Scientist: The target is steroid delta-isomerase from Mycobacteriales: MPSAEEIKKIVESYVDLVANGTPEQVADLYAADATVEDPIGADIRNTRESLIEFYGVIAAMDKVTSELHWSKIAGDTAVFEFTLITEAGGSAFKITPVDIMVFDNDGKIKTMRAVWSAEDLQTL

The starting binder is a nanobody: EVQLVESGGGVVQPGGSLRLSCAASGFTLRIHVMSWVRQAPGKGPEWVSYILDAYSVKRYADSVKGRFTISRDNSKNTLYLQMNSLRPEDTALYYCAKPLGGLESLEFDLSSQGTLVTVSS

Numbering is sequential along each chain, with no antibody scheme. What does the site look like?

Colleague: It is largely hydrophobic. Binder R30, I31 and H32 lie along an edge formed by target V57, A60 and A88. Binder V33, L52 and L103 cover target F93 and L121, while binder V57 and R59 sit by target W116 and A118. Binder Y55 hydrogen-bonds to target T86 and rests against I95, W116 and L121. All structures and binding effects here are predicted by computer, not measured at the bench.

Scientist: What does Y55F/S56R/L103Y do?

Colleague: It underperforms the starting design in silico. No reliable pose emerges, so the new contacts are unknown. F55 lacks the hydroxyl that bonded to target T86, R56 puts a long cation near target R45, and Y103 adds bulk by target F93 and L121. Any of these could be responsible.

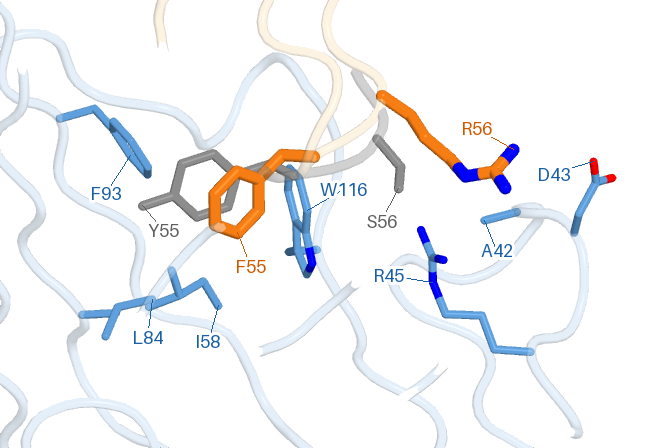
Y55F/S56R near target R45, L84, F93 and W116, with old side chains gray, new ones orange and target residues blue. In every panel, a dashed line is a polar contact in that particular model; the text follows the consensus of the predictions, so the two can differ.

Scientist: And V33L?

Colleague: The calculation favors it, making it the current lead. Both valine and leucine contact target F93. Leucine reaches farther and probably fits more snugly against that aromatic ring.

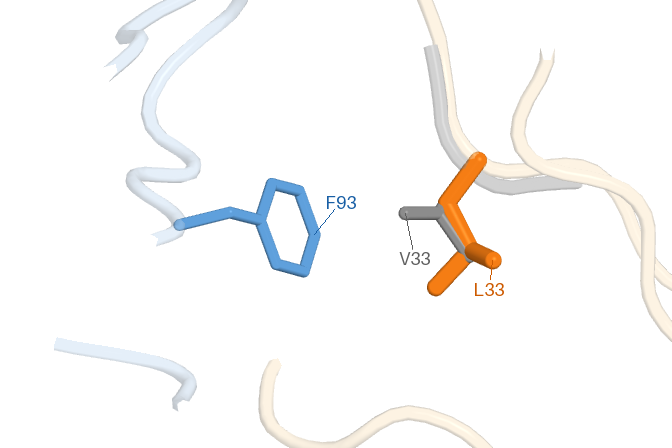
V33L beside target F93.

Scientist: What about Y50R?

Colleague: That design is disfavored, and it has no dependable pose. Binder Y50 only grazes target A118, so its contacts explain little. A charge may be unwelcome there, or the tyrosine may support the neighboring binder loops.

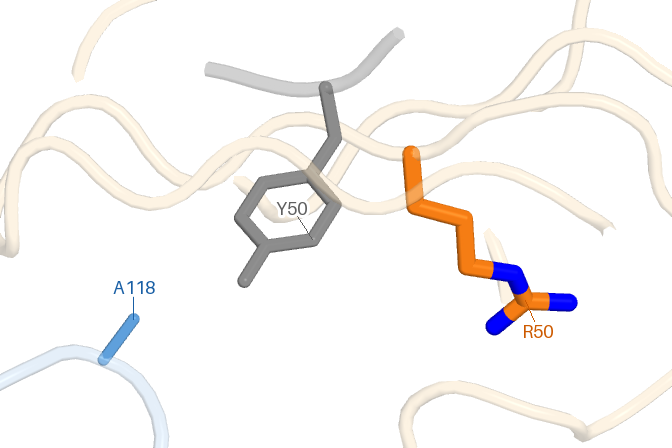
Y50R beside target A118.

Scientist: How does L33F fare?

Colleague: It underperforms the current lead, so L33 stays. Leucine lies against target F93, whereas the phenylalanine design cannot be placed with confidence. Since leucine beats both a smaller and a larger hydrophobic residue, the space probably has a size or shape limit.

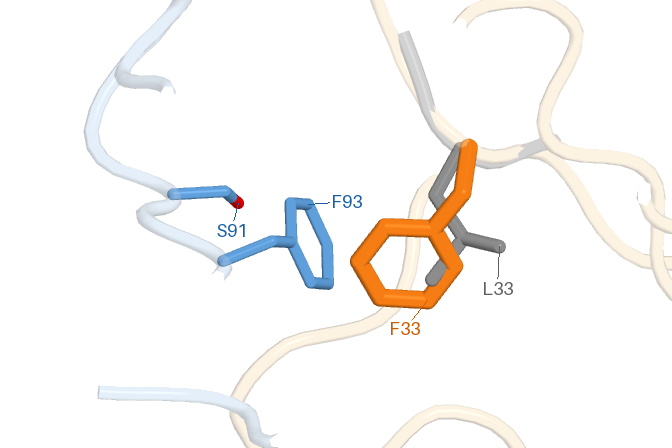
L33F near target S91 and F93.

Scientist: What happens with I31Y/A54L?

Colleague: The calculation strongly disfavors the pair. In the current lead, binder I31 touches target A60, M61 and A88, and binder A54 just reaches target F54, V57, I58 and M61. Both mutations add bulk along that stretch, which this design may be unable to accommodate, though there is no trustworthy pose to check.

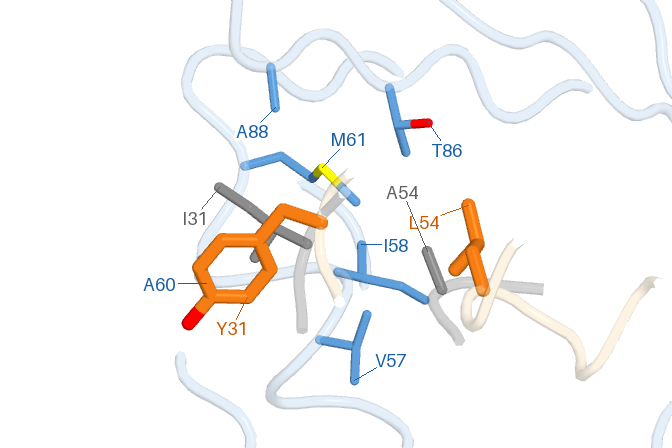
I31Y/A54L near target V57, I58, A60, M61 and A88.

Scientist: And L33H/L52H?

Colleague: It falls far behind in silico, with no settled binding mode. Both leucines lean on target F93. Histidine is more polar, and burying its ring nitrogens without hydrogen-bond partners is likely costly, but the two mutations cannot be judged separately.

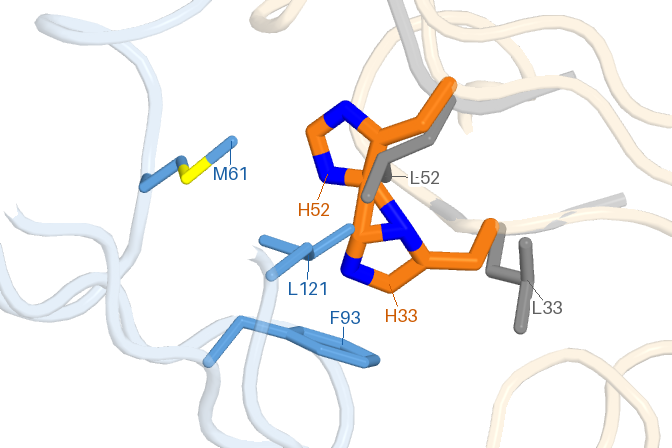
L33H/L52H near target M61, F93 and L121.

Scientist: What about I31Y/A54L/S56A?

Colleague: This is also strongly disfavored and yields no credible pose. Binder S56 makes only glancing contact with target D38, P39, R45 and F54. Trimming it to alanine does not offset whatever the larger residues at 31 and 54 cost here.

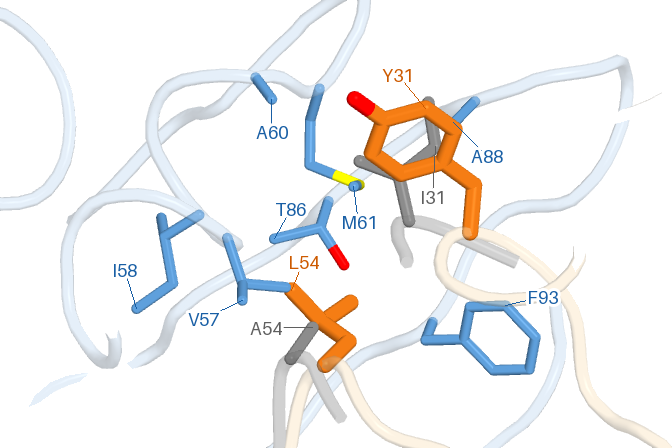
I31Y/A54L near target V57, M61, T86, A88 and F93.

Scientist: How does Y55F/S56N compare?

Colleague: It comes out about level, and the current lead stays. F55 gives up the tyrosine's hydrogen bonds to target T86 and the F93 backbone, but keeps its packing against T86, F93, I95, W116 and L121 and adds L84. N56 gains a hydrogen bond to the backbone of target D38. The ring at 55 may matter more than its hydroxyl, unless the new bond is masking a loss.

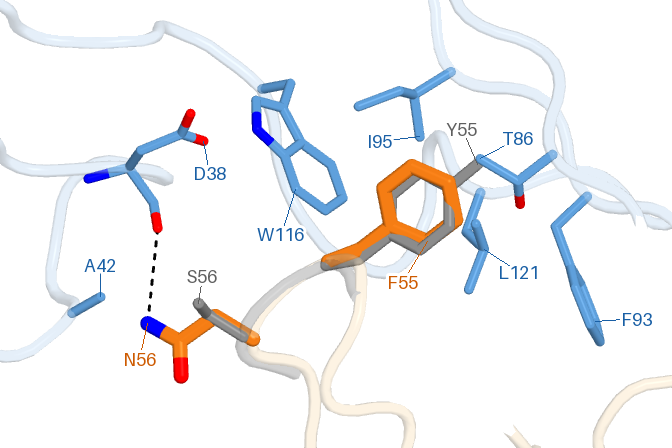
Y55F/S56N near target D38, T86, F93, I95 and W116.

Scientist: What does S56A/V57L do?

Colleague: It outperforms the current lead in silico and replaces it. Binder V57 touched target W116, and the longer L57 reaches A118 as well, while binder R59 loses its packing there. A56, like the serine, only skims target D38, P39 and F54. Broader hydrophobic coverage by leucine is a plausible reason, but neither mutation is isolated.

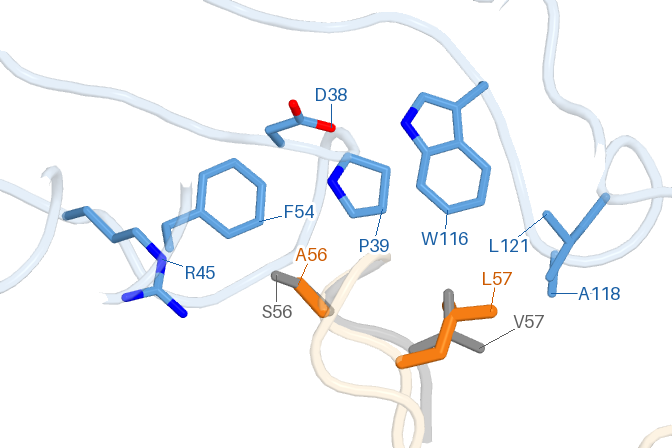
S56A/V57L near target D38, P39, W116 and A118.

Scientist: And I31Y on its own?

Colleague: It is heavily disfavored by the calculation. Isoleucine fits against target A60, M61 and A88, while the tyrosine design finds no convincing placement. With its present neighbors, the large ring may not have room.

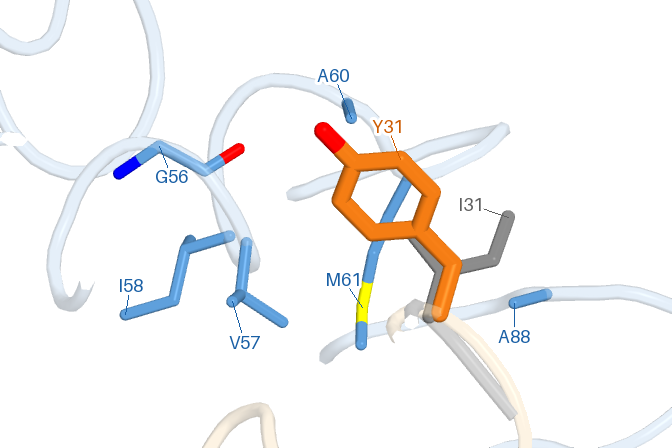
I31Y, with the variant laid onto the earlier design's pose, near target V57, A60, M61 and A88.

Scientist: What about A54L/L57V/G101K?

Colleague: That design underperforms. Where binder A54 touched only target M61, L54 also reaches V57, I58 and T86. However, returning to valine at binder position 57 gives up target A118, and K101 makes no lasting contact where glycine brushed target T123. Binder Y55 gains target L84 but loses its bond and packing with T86, binder L103 gains target T123, and binder D53 loses target V57. The losses seem to outweigh the gains.

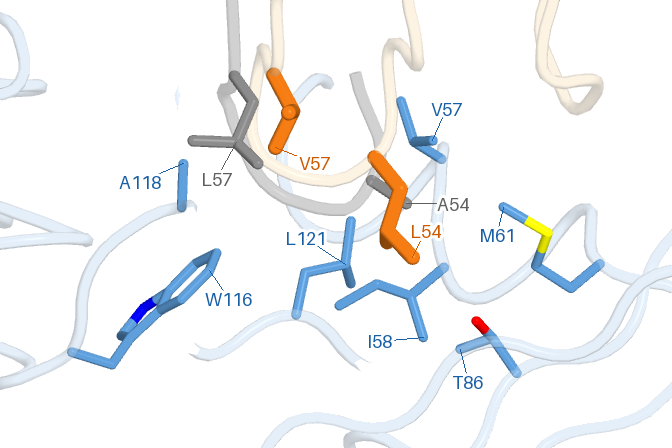
A54L/L57V near target V57, I58, M61, T86, W116 and A118.

Scientist: How does A56M/L57W/L103T fare?

Colleague: It trails by a wide margin in silico, and its pose is unresolved. M56 and W57 may crowd the space by target P39, W116 and A118. T103 also offers less hydrophobic surface than the leucine that met target F93 and L121.

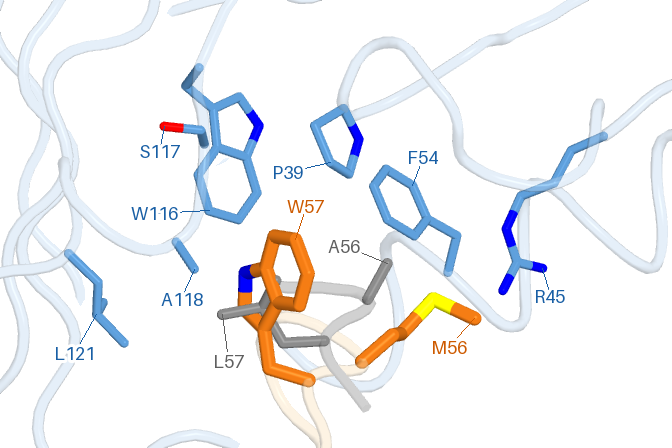
A56M/L57W near target P39, F54, W116 and A118.

Scientist: And L57D/G102Y?

Colleague: The calculation strongly disfavors it and gives no reliable complex. Aspartate puts a charge where leucine covered target W116 and A118, probably a poor trade on a nonpolar surface. Replacing the flexible G102, which lightly touches target T123, could also distort the binder loop.

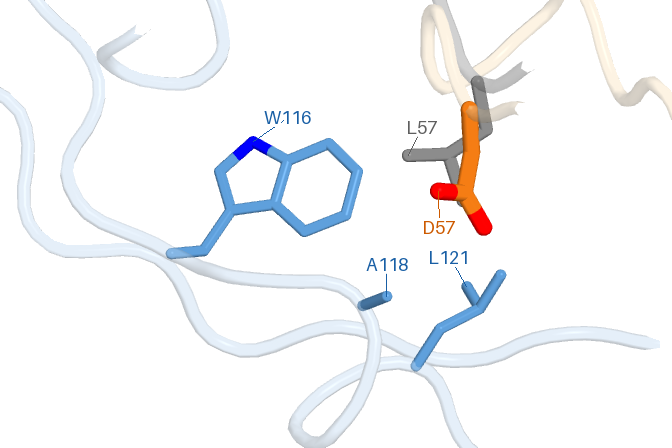
L57D near target W116, A118 and L121.

Scientist: What happens with I31Y/A54L/R59S?

Colleague: It is favored and becomes the current lead. Y31 keeps target M61 and A88 but lets go of A60. L54 extends from target M61 to V57, I58, T86 and F93, and S59 has no stable contact where arginine grazed target A118. Binder H32 moves from target A88 to G89 and hydrogen-bonds to S91. Binder Y55 gains target I58 and loses its bond to T86, while binder D53 loses target V57.

Scientist: Why does that differ from the earlier designs with I31Y/A54L?

Colleague: Context appears to matter. This design differs from the strongly disfavored I31Y/A54L/S56A design only by having L57 and S59. One or both may let the binder settle so that the larger residues fit, but R59S never appears alone, so it cannot take the credit.

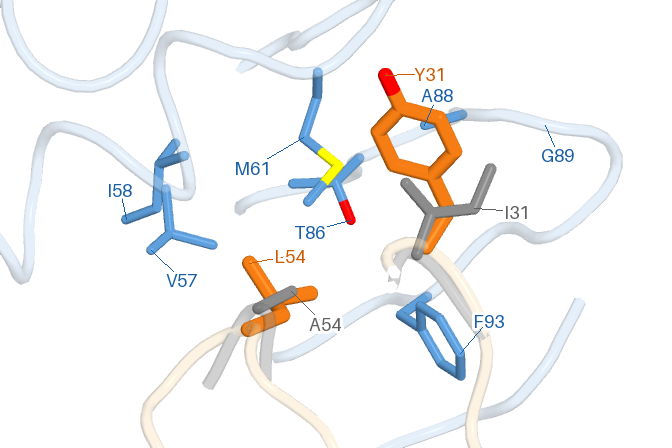
I31Y/A54L, with the old binder laid onto the new pose, near target V57, I58, M61, T86, A88 and F93.

Scientist: What does Y55N do?

Colleague: It underperforms severely in silico, leaving no well-defined pose. The tyrosine sits among target F54, I58, L84, I95, W116 and L121. A small polar amide would likely leave much of that hydrophobic pocket empty.

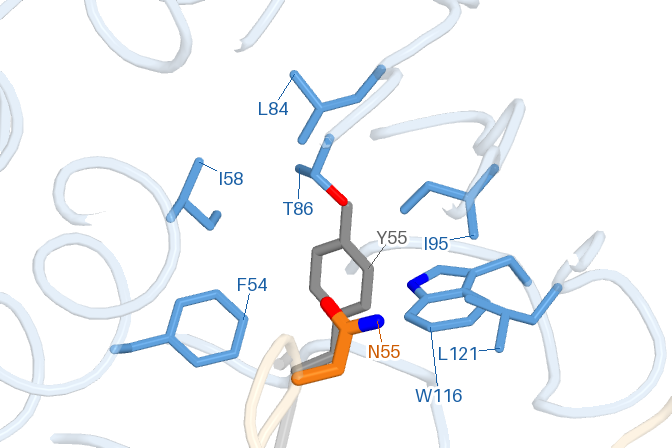
Y55N, with the variant laid onto the earlier design's pose, among target F54, I58, L84, I95, W116 and L121.

Scientist: And Y31M/Y50I/L103T?

Colleague: It is strongly disfavored. M31 keeps target M61 but loses A88, and I50 drops a faint contact with target A118. Binder H32 loses target G89 and its bond to S91, and binder L57 loses target P39. There are gains too: T103 keeps target A118, bonds to its backbone and adds L121, binder L52 also reaches L121, and binder Y55 regains its bond and packing with target T86. New hydrogen bonds evidently do not guarantee improvement, and the losses around target A88 to S91 may matter more.

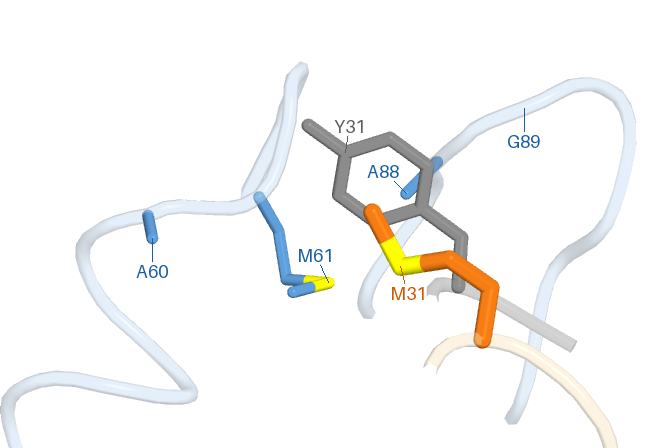
Y31M near target A60, M61, A88 and G89.

Scientist: What about L29I/L54G/Y55L?

Colleague: It ranks far below the current lead in silico and cannot be placed reliably. Glycine removes the side chain spanning target V57, I58, M61, T86 and F93, and leucine at 55 probably fills the pocket less well than a ring. Binder L29 has no persistent target contact, so any effect there is likely indirect.

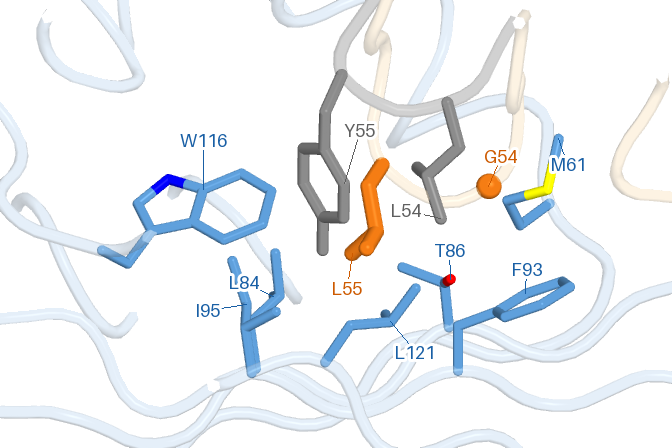
L54G/Y55L near target M61, L84, F93, I95 and W116.

Scientist: Which design is best overall?

Colleague: The one carrying I31Y/V33L/A54L/S56A/V57L/R59S: EVQLVESGGGVVQPGGSLRLSCAASGFTLRYHLMSWVRQAPGKGPEWVSYILDLYALKSYADSVKGRFTISRDNSKNTLYLQMNSLRPEDTALYYCAKPLGGLESLEFDLSSQGTLVTVSS

It far outperforms the starting design in silico, with moderate confidence in its predicted interface.

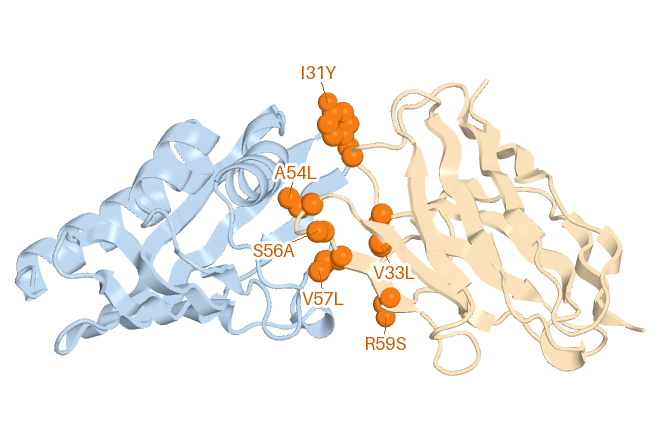
The whole final complex, with the target pale blue, the binder pale orange and side chains that differ from the start as orange spheres.

Scientist: So what does this target want from a binder?

Colleague: The predictions favor a well-fitted hydrophobic center. That means an aromatic ring at binder position 55, in the pocket lined by target I58, L84, I95 and W116, where the hydroxyl seems less important. Leucines suit binder positions 33 and 52 against target F93, and position 57 against target P39 and W116. Binder Y31 and L54 cover the area around target M61, but are favored only in the design that also has A56, L57 and S59. At the rim, binder H32 bonds to target S91, the G101 backbone bonds to target T123, and L103 meets target A118.

The predictions disfavor asparagine at 55, phenylalanine at 33, arginine at 50 and tyrosine at 31 on its own. Designs with polar replacements at 33, 52, 57 or 103, or with long side chains at 56, also fare poorly, although those mutations all come in combinations.